Interviewer: The target is a bacterial CoA-binding protein: MRSLAASLRRIAVLGIKPDDRTYEPAHYVPAKLQRLGVEIVPVPTRYPEVDVILGVPVQRDLRAVGAVDLVCVFRRTEDLPPHEADLVALGPPAVWLQSGIRDDAFAARLVEAGIDVVQSRCLMVERMRG

The starting design is an 83-residue minibinder: GKFDVKLIQKLIRKNLKKAKDKIVRKIIREVLRNVKYLSSRKQFHNYTEKVIAAAPKAQQTALDLFQDDVMSKAFPLYDDDDD

Predicted structure:
Amino acid sequence: MRSLAASLRRIAVLGIKPDDRTYEPAHYVPAKLQRLGVEIVPVPTRYPEVDVILGVPVQRDLRAVGAVDLVCVFRRTEDLPPHEADLVALGPPAVWLQSGIRDDAFAARLVEAGIDVVQSRCLMVERMRG
Amino acid sequence: GKFDVKLIQKLIRKNLKKAKDKIVRKIIREVLRNVKYLSSRKQFHNYTEKVIAAAPKAQQTALDLFQDDVMSKAFPLYDDDDD
Repeated sequence: MRSLAASLRRIAVLGIKPDDRTYEPAHYVPAKLQRLGVEIVPVPTRYPEVDVILGVPVQRDLRAVGAVDLVCVFRRTEDLPPHEADLVALGPPAVWLQSGIRDDAFAARLVEAGIDVVQSRCLMVERMRG
Repeated sequence: GKFDVKLIQKLIRKNLKKAKDKIVRKIIREVLRNVKYLSSRKQFHNYTEKVIAAAPKAQQTALDLFQDDVMSKAFPLYDDDDD
């Protein structure tokens, strides 16, 4: 857990919010990770008019993000299921569900597909501690 | 969302008790004194961002963690509300 957060080079952030939402965790967490040197692939699920987040062109196709160390998820628990097929198809080494986001059945299905899952923890906090 | 000054003050005091670094403690104390003049999570975030940016680099990580602890506990983590 701490080891995974300490060595991040490139992550996708599913459910990232745009640059005018700086006060929300779905923006300020990836922003602070980027400041620490982590490459961010922004994958928003809303805001169709937004083309750039944190200076990076948005990627709306999770399957097309390329090689990442993990997918960091800012989707409410009830909004997780629609993303399962894309996460399995992408096959990242890990999926990180942010603070307050926990679905044991969803996590078990990703683990069955060979994807490690962290639930209900803040990636920024674990990176900064470790 | 609702701006609960008493809850935010409680969270700031809790962080102050944990903080060891003199500069971090001084800055958290300043934030505690000023929160009564704020009325939204946007104002709180903007204010604390300015405070953190003005702090020495050595203290910025501890202050980022302080800000997140307060923000994540005082306000909704995830909603679909577009302000």

How does it sit?

Designer: All structures and binding effects here are computed, not measured. The binder's third helix lies against the target's Thr22 and Tyr23, and its fourth against Tyr28, Met124, Val125 and Met128. Binder residues Glu49, Asp64 and Gln67 converge on the target's Lys32. In the tail, Leu77 and Tyr78 meet the target around Ser99, while aspartates reach its Lys17 and Arg46.

Interviewer: With leucine in place of Met71, glutamate in place of Asp80 and proline in place of Asp82, is binding tighter or looser?

Designer: Neither; it is predicted to be about the same. Leu71 keeps the target's Tyr28 but loses Tyr23. The tail trades a salt bridge with target Arg46 for one with Arg76, so gains may offset losses. The starting design remains the parent.

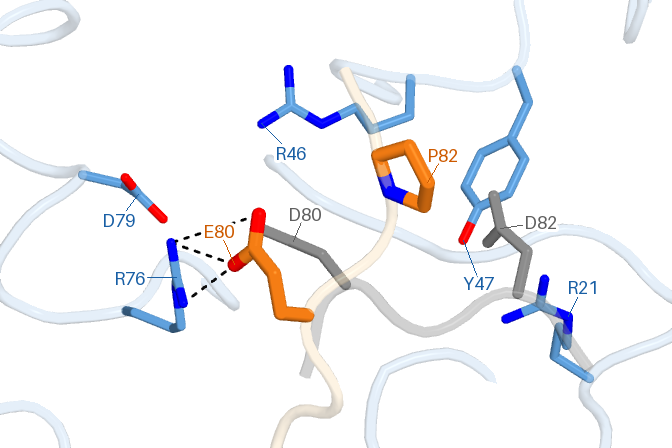
Glu80 and Pro82 near target Arg46 and Arg76, with old side chains gray, new ones orange and target residues blue. Throughout, dashed lines are the polar contacts of just the one model drawn; the text follows the consensus of the predictions, so the two can differ.

Interviewer: What is the impact of glutamine in place of Arg41 and histidine in place of Asp68?

Designer: Positive, by prediction, and this becomes the parent. Gln41 adds a hydrogen bond to the target's Tyr23 backbone. His68 keeps the hydrogen bond to target Tyr28 and extends its packing to Cys122 and Val125. A ring plausibly suits that nonpolar patch better than a carboxylate, though either mutation could be responsible.

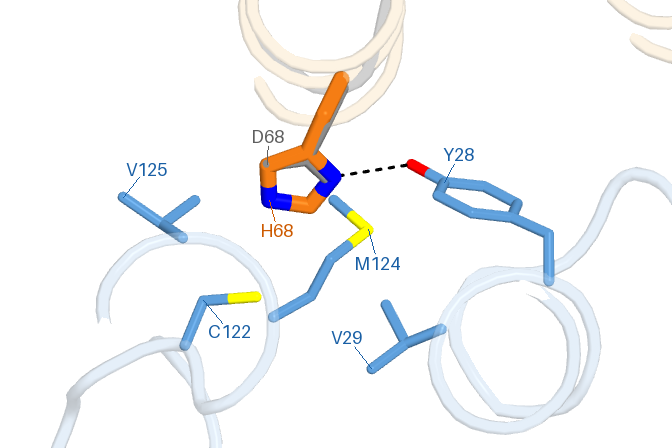
Histidine in place of Asp68, among target Tyr28, Cys122, Met124 and Val125.

Interviewer: Is a variant with tyrosine in place of Ser72, phenylalanine in place of Tyr78 and lysine in place of Asp80 preferred?

Designer: No, the parent is predicted to bind better. Tyr72 gains packing, but Phe78 lacks the hydroxyl for bonding to the target's Ser99 backbone, and Lys80 gives up the salt bridge to target Arg76. His68 also loses its hydrogen bond.

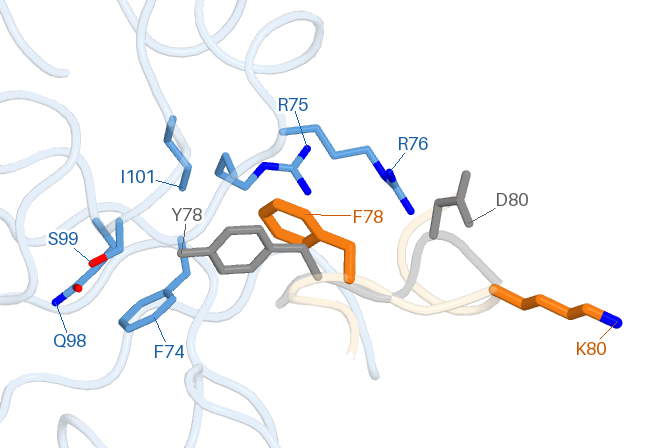
Phe78 and Lys80 with target Phe74, Arg76, Ser99 and Ile101.

Interviewer: Does alanine in place of Glu49 tighten or loosen binding?

Designer: It loosens predicted binding greatly. The salt bridge to the target's Lys32 disappears, along with Gln67's hydrogen bond and Asp64's packing there. Glu49 seems to hold that lysine in position for its other partners.

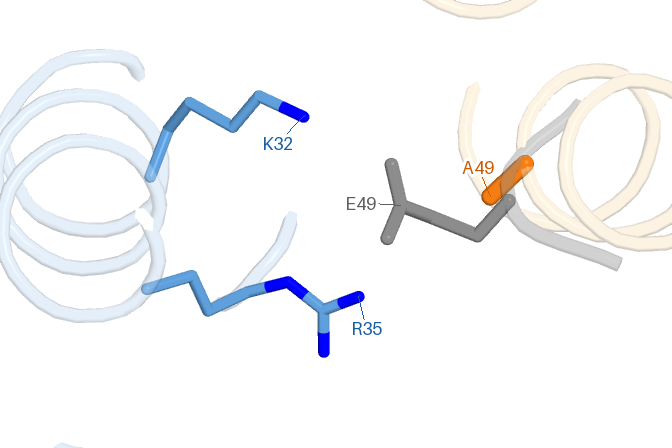
Alanine in place of Glu49, near target Lys32 and Arg35.

Interviewer: What effect does serine in place of Asn46 have?

Designer: Negligible, most likely, in the model. Asn46 only grazes the target's Thr22, so little is lost when serine falls short of it.

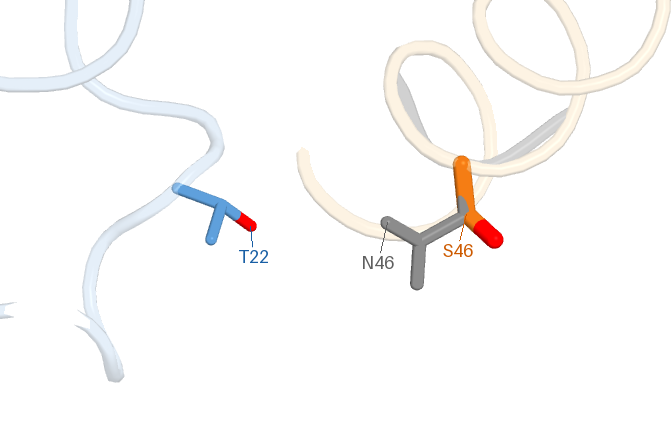
Serine in place of Asn46, near target Thr22.

Interviewer: Would glutamate in place of Asp64, serine in place of His68 and asparagine in place of Asp80 beat the parent?

Designer: No, predicted binding is far worse, and the pose shifts. Glu64 still pairs with the target's Lys32, but Glu49 and Gln67 let go of it. Little Ser68 loses the Tyr28 hydrogen bond and most of histidine's packing, while neutral Asn80 drops the bridge to target Arg76. The blame can't be divided.

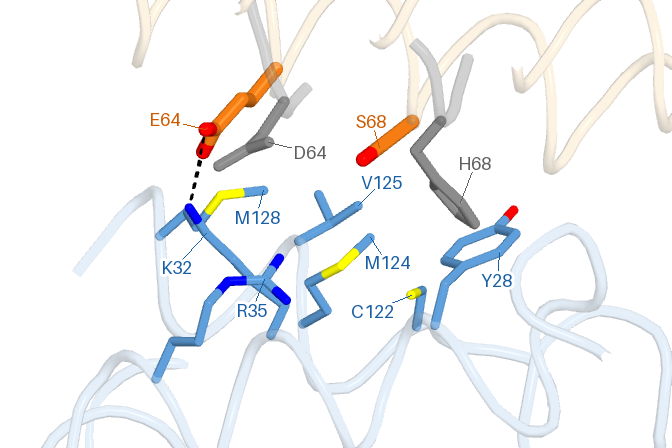
Ser68 and Glu64 with target Tyr28, Lys32, Met124 and Met128.

Interviewer: How about glutamate in place of both Leu77 and Asp80: tighter or looser?

Designer: Much looser, the prediction says. Glu77 leaves the target's Ser99, and Glu80 hardly reaches its Arg76. Glu80 appeared earlier in a neutral variant, which casts suspicion on losing the leucine, though that parent was different.

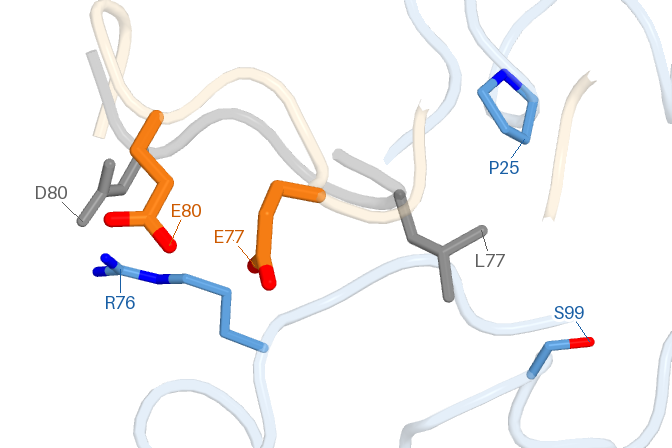
Glu77 and Glu80 with target Pro25, Arg76 and Ser99.

Interviewer: How does glycine in place of Lys42 affect things?

Designer: The predicted effect is strongly negative, and the model finds no reliable placement for the binder. Lys42 rests against the target's Tyr23. Glycine removes that side chain and may also weaken the helix.

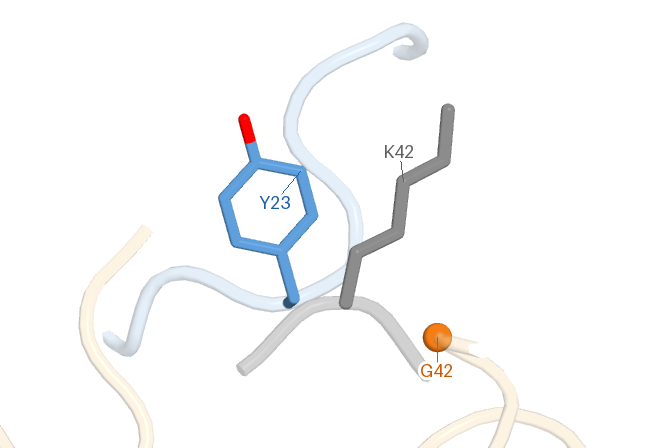
Glycine in place of Lys42 near target Tyr23, with the variant laid onto the parent's pose.

Interviewer: Is tyrosine in place of Leu77 preferable?

Designer: No, the parent is expected to bind better. Tyrosine fails to keep leucine's contact with the target's Ser99, and neighboring Tyr78 loses its hydrogen bond there. Leucine's particular shape may help seat the tail.

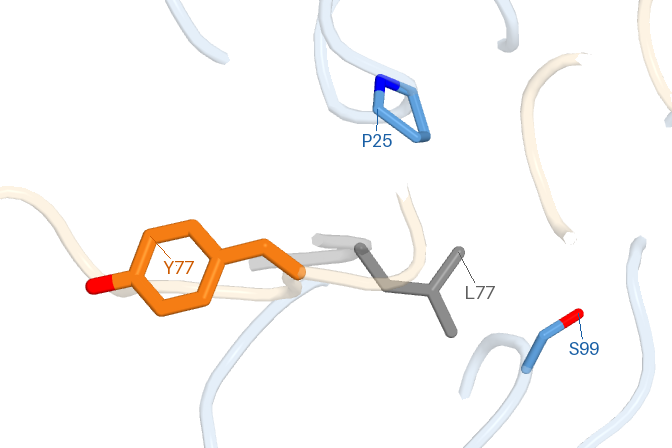
Tyrosine in place of Leu77, near target Pro25 and Ser99.

Interviewer: Which way does binding move with asparagine in place of Gln67 and tyrosine in place of Asp83?

Designer: Sharply down, as modelled. Asn67, one carbon shorter, misses the target's Lys32; Glu49's salt bridge and His68's hydrogen bond go too. Tyr83 makes only glancing contacts. I suspect the disrupted lysine network, but neither mutation is isolated.

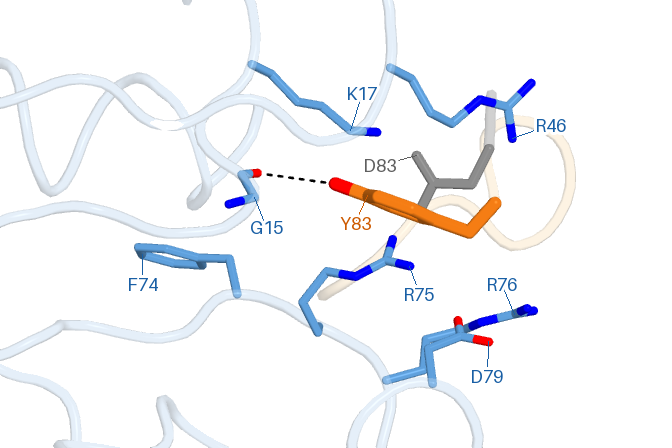
Tyrosine in place of Asp83, near target Arg46, Arg75 and Arg76.

Interviewer: What comes of lysine in place of Tyr37, leucine in place of Val51 and glycine in place of Asp79?

Designer: Predicted binding improves, making this the parent. Asp79 only brushes the target's Lys17 by now, whereas Gly79 makes a backbone hydrogen bond to its Arg76, perhaps helped by glycine's flexibility. Positions 37 and 51 have no lasting target contact before or after, so contacts can't explain any share they have.

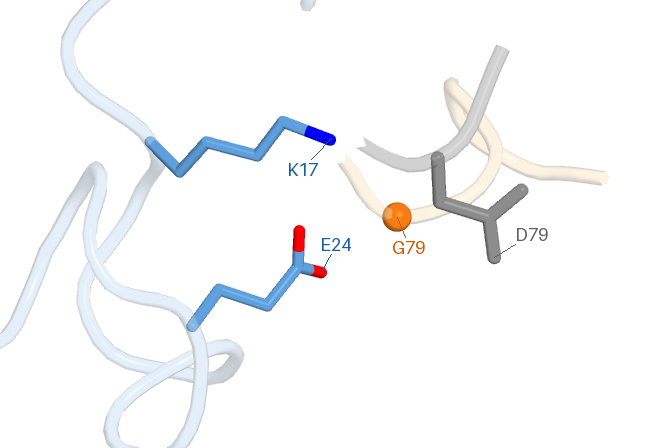
Glycine in place of Asp79, near target Lys17 and Glu24.

Interviewer: Would proline in place of Asp82, by itself, be preferred?

Designer: No; the two are predicted to bind about equally. A salt bridge with the target's Arg21 gives way to packing against its Arg76, and binder Asp81 and Asp83 find new hydrogen bonds. The tail appears adaptable.

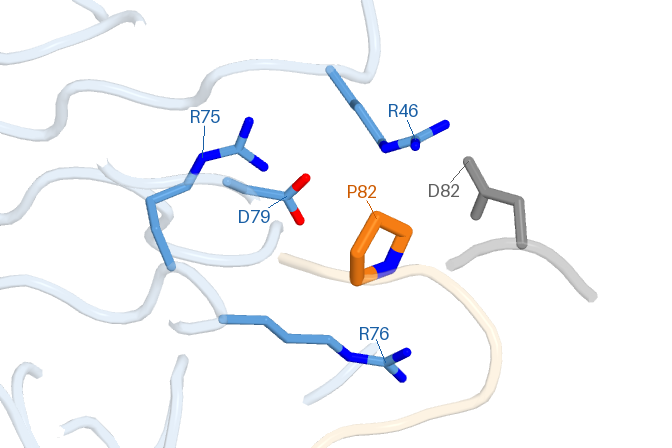
Proline in place of Asp82 near target Arg46 and Arg76, with the parent laid onto the new pose.

Interviewer: Do glutamate in place of Gln41 and valine in place of Leu77 strengthen or weaken binding?

Designer: They weaken it greatly in the prediction. Glutamate cannot donate glutamine's hydrogen bond to the target's Tyr23 backbone. Val77 moves from target Ser99 to Pro25, and Tyr78 comes away from Phe74 and Ile101. Either loss could matter.

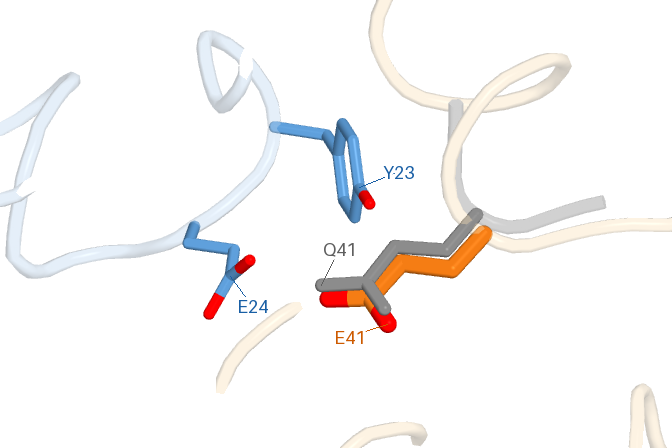
Glutamate in place of Gln41, near target Tyr23 and Glu24.

Interviewer: How would you describe serine in place of Gln41, tyrosine in place of Lys42 and isoleucine in place of Asp81?

Designer: Very negative, as computed. Tyr42 still contacts the target's Tyr23, but Ser41 loses the hydrogen bond and scarcely reaches it. Ile81 exchanges salt bridges with target Lys17 and Arg46 for contact with Phe74, which Tyr78 loses. Leu77 also slips off Ser99.

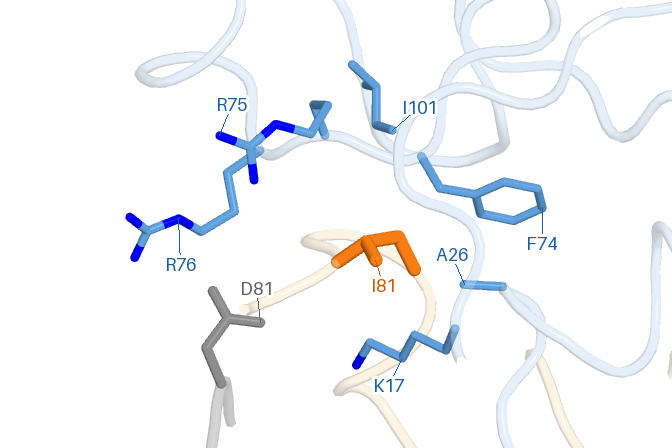
Isoleucine in place of Asp81 near target Lys17 and Phe74, with the parent laid onto the new pose.

Interviewer: Is phenylalanine in place of His45 favored over the parent?

Designer: Yes, it is predicted to bind better and is carried forward. It gives up a hydrogen bond to the target's Thr22 backbone but keeps contact with Thr22, Tyr23 and Tyr28. A nonpolar ring probably suits those tyrosines better. Binder Asp82 also gains a salt bridge with target Arg46.

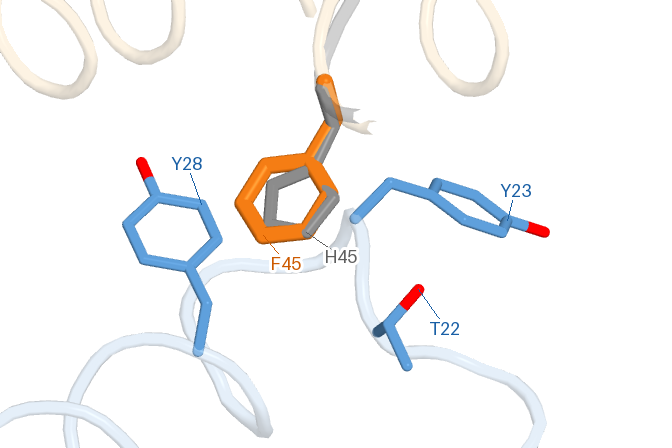
Phenylalanine in place of His45, against target Thr22, Tyr23 and Tyr28.

Interviewer: With glutamate in place of Asp64 and glutamine in place of Leu77, is the hold tighter or looser?

Designer: Far looser, by prediction. Glu64 keeps the bridge to the target's Lys32 but loses Arg35, so equal charge doesn't guarantee equal fit. Gln77 leaves target Ser99, and Asp82's salt bridge also breaks. Both mutations are suspects.

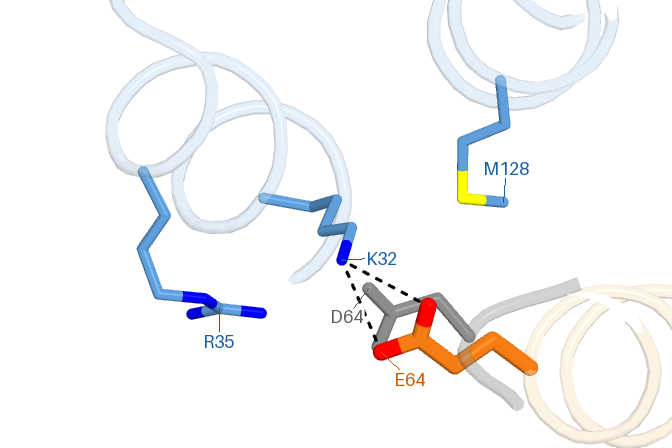
Glutamate in place of Asp64, with target Lys32, Arg35 and Met128.

Interviewer: What does glycine in place of Asp81 do?

Designer: Its predicted effect is negligible, although salt bridges to the target's Lys17 and, from Asp82, to Arg46 both vanish. Such pairs on a flexible tail may be worth little. The parent stays.

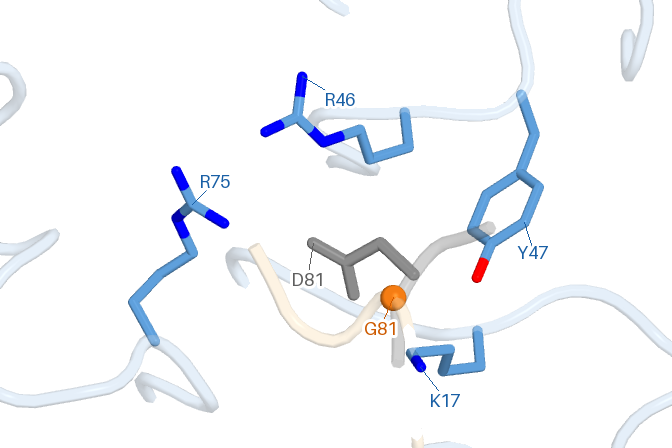
Glycine in place of Asp81, near target Lys17, Arg46 and Tyr47.

Interviewer: Would glutamate in place of Tyr78 be preferred?

Designer: No, the parent binds better in the model. Glutamate loses tyrosine's packing with the target's Phe74 and Ile101 and its hydrogen bond to Ser99, probably because a charge suits that nonpolar surface poorly. Gln41's hydrogen bond also disappears.

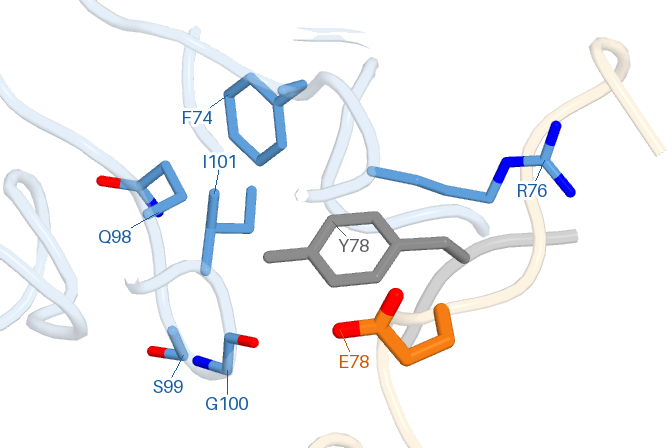
Glutamate in place of Tyr78, near target Phe74, Ser99 and Ile101.

Interviewer: Which design comes out best overall?

Designer: The one carrying Lys37, Gln41, Phe45, Leu51, His68 and Gly79: GKFDVKLIQKLIRKNLKKAKDKIVRKIIREVLRNVKKLSSQKQFFNYTEKLIAAAPKAQQTALDLFQHDVMSKAFPLYGDDDD

It is predicted to bind far better than the start, with a confidently modelled interface.

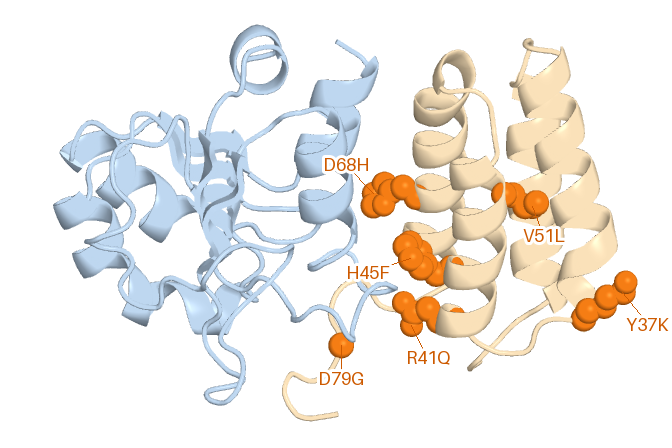
The final complex, with the target pale blue, the binder pale orange and side chains that differ from the start as orange spheres.

Interviewer: What does this target want from a binder?

Designer: The predictions favor Glu49, Asp64 and Gln67 gathered around the target's Lys32, with Glu49 the best supported. Around its Tyr23 and Tyr28, they favor phenylalanine at 45 and lysine at 42, plus glutamine at 41 and histidine at 68, which arrived together. Thr61 and Leu65 cover the target's Met128, though neither is varied. The tail does best with Leu77 and Tyr78 against the target's Ser99, Phe74 and Ile101.

They argue against removing the acid at 49, putting glycine at 42, or replacing Leu77 or Tyr78, and, less directly, against changing side-chain length at 64 or 67. Positions 46, 81 and 82 tolerate some change, so a salt bridge in a model is not proof that a residue matters.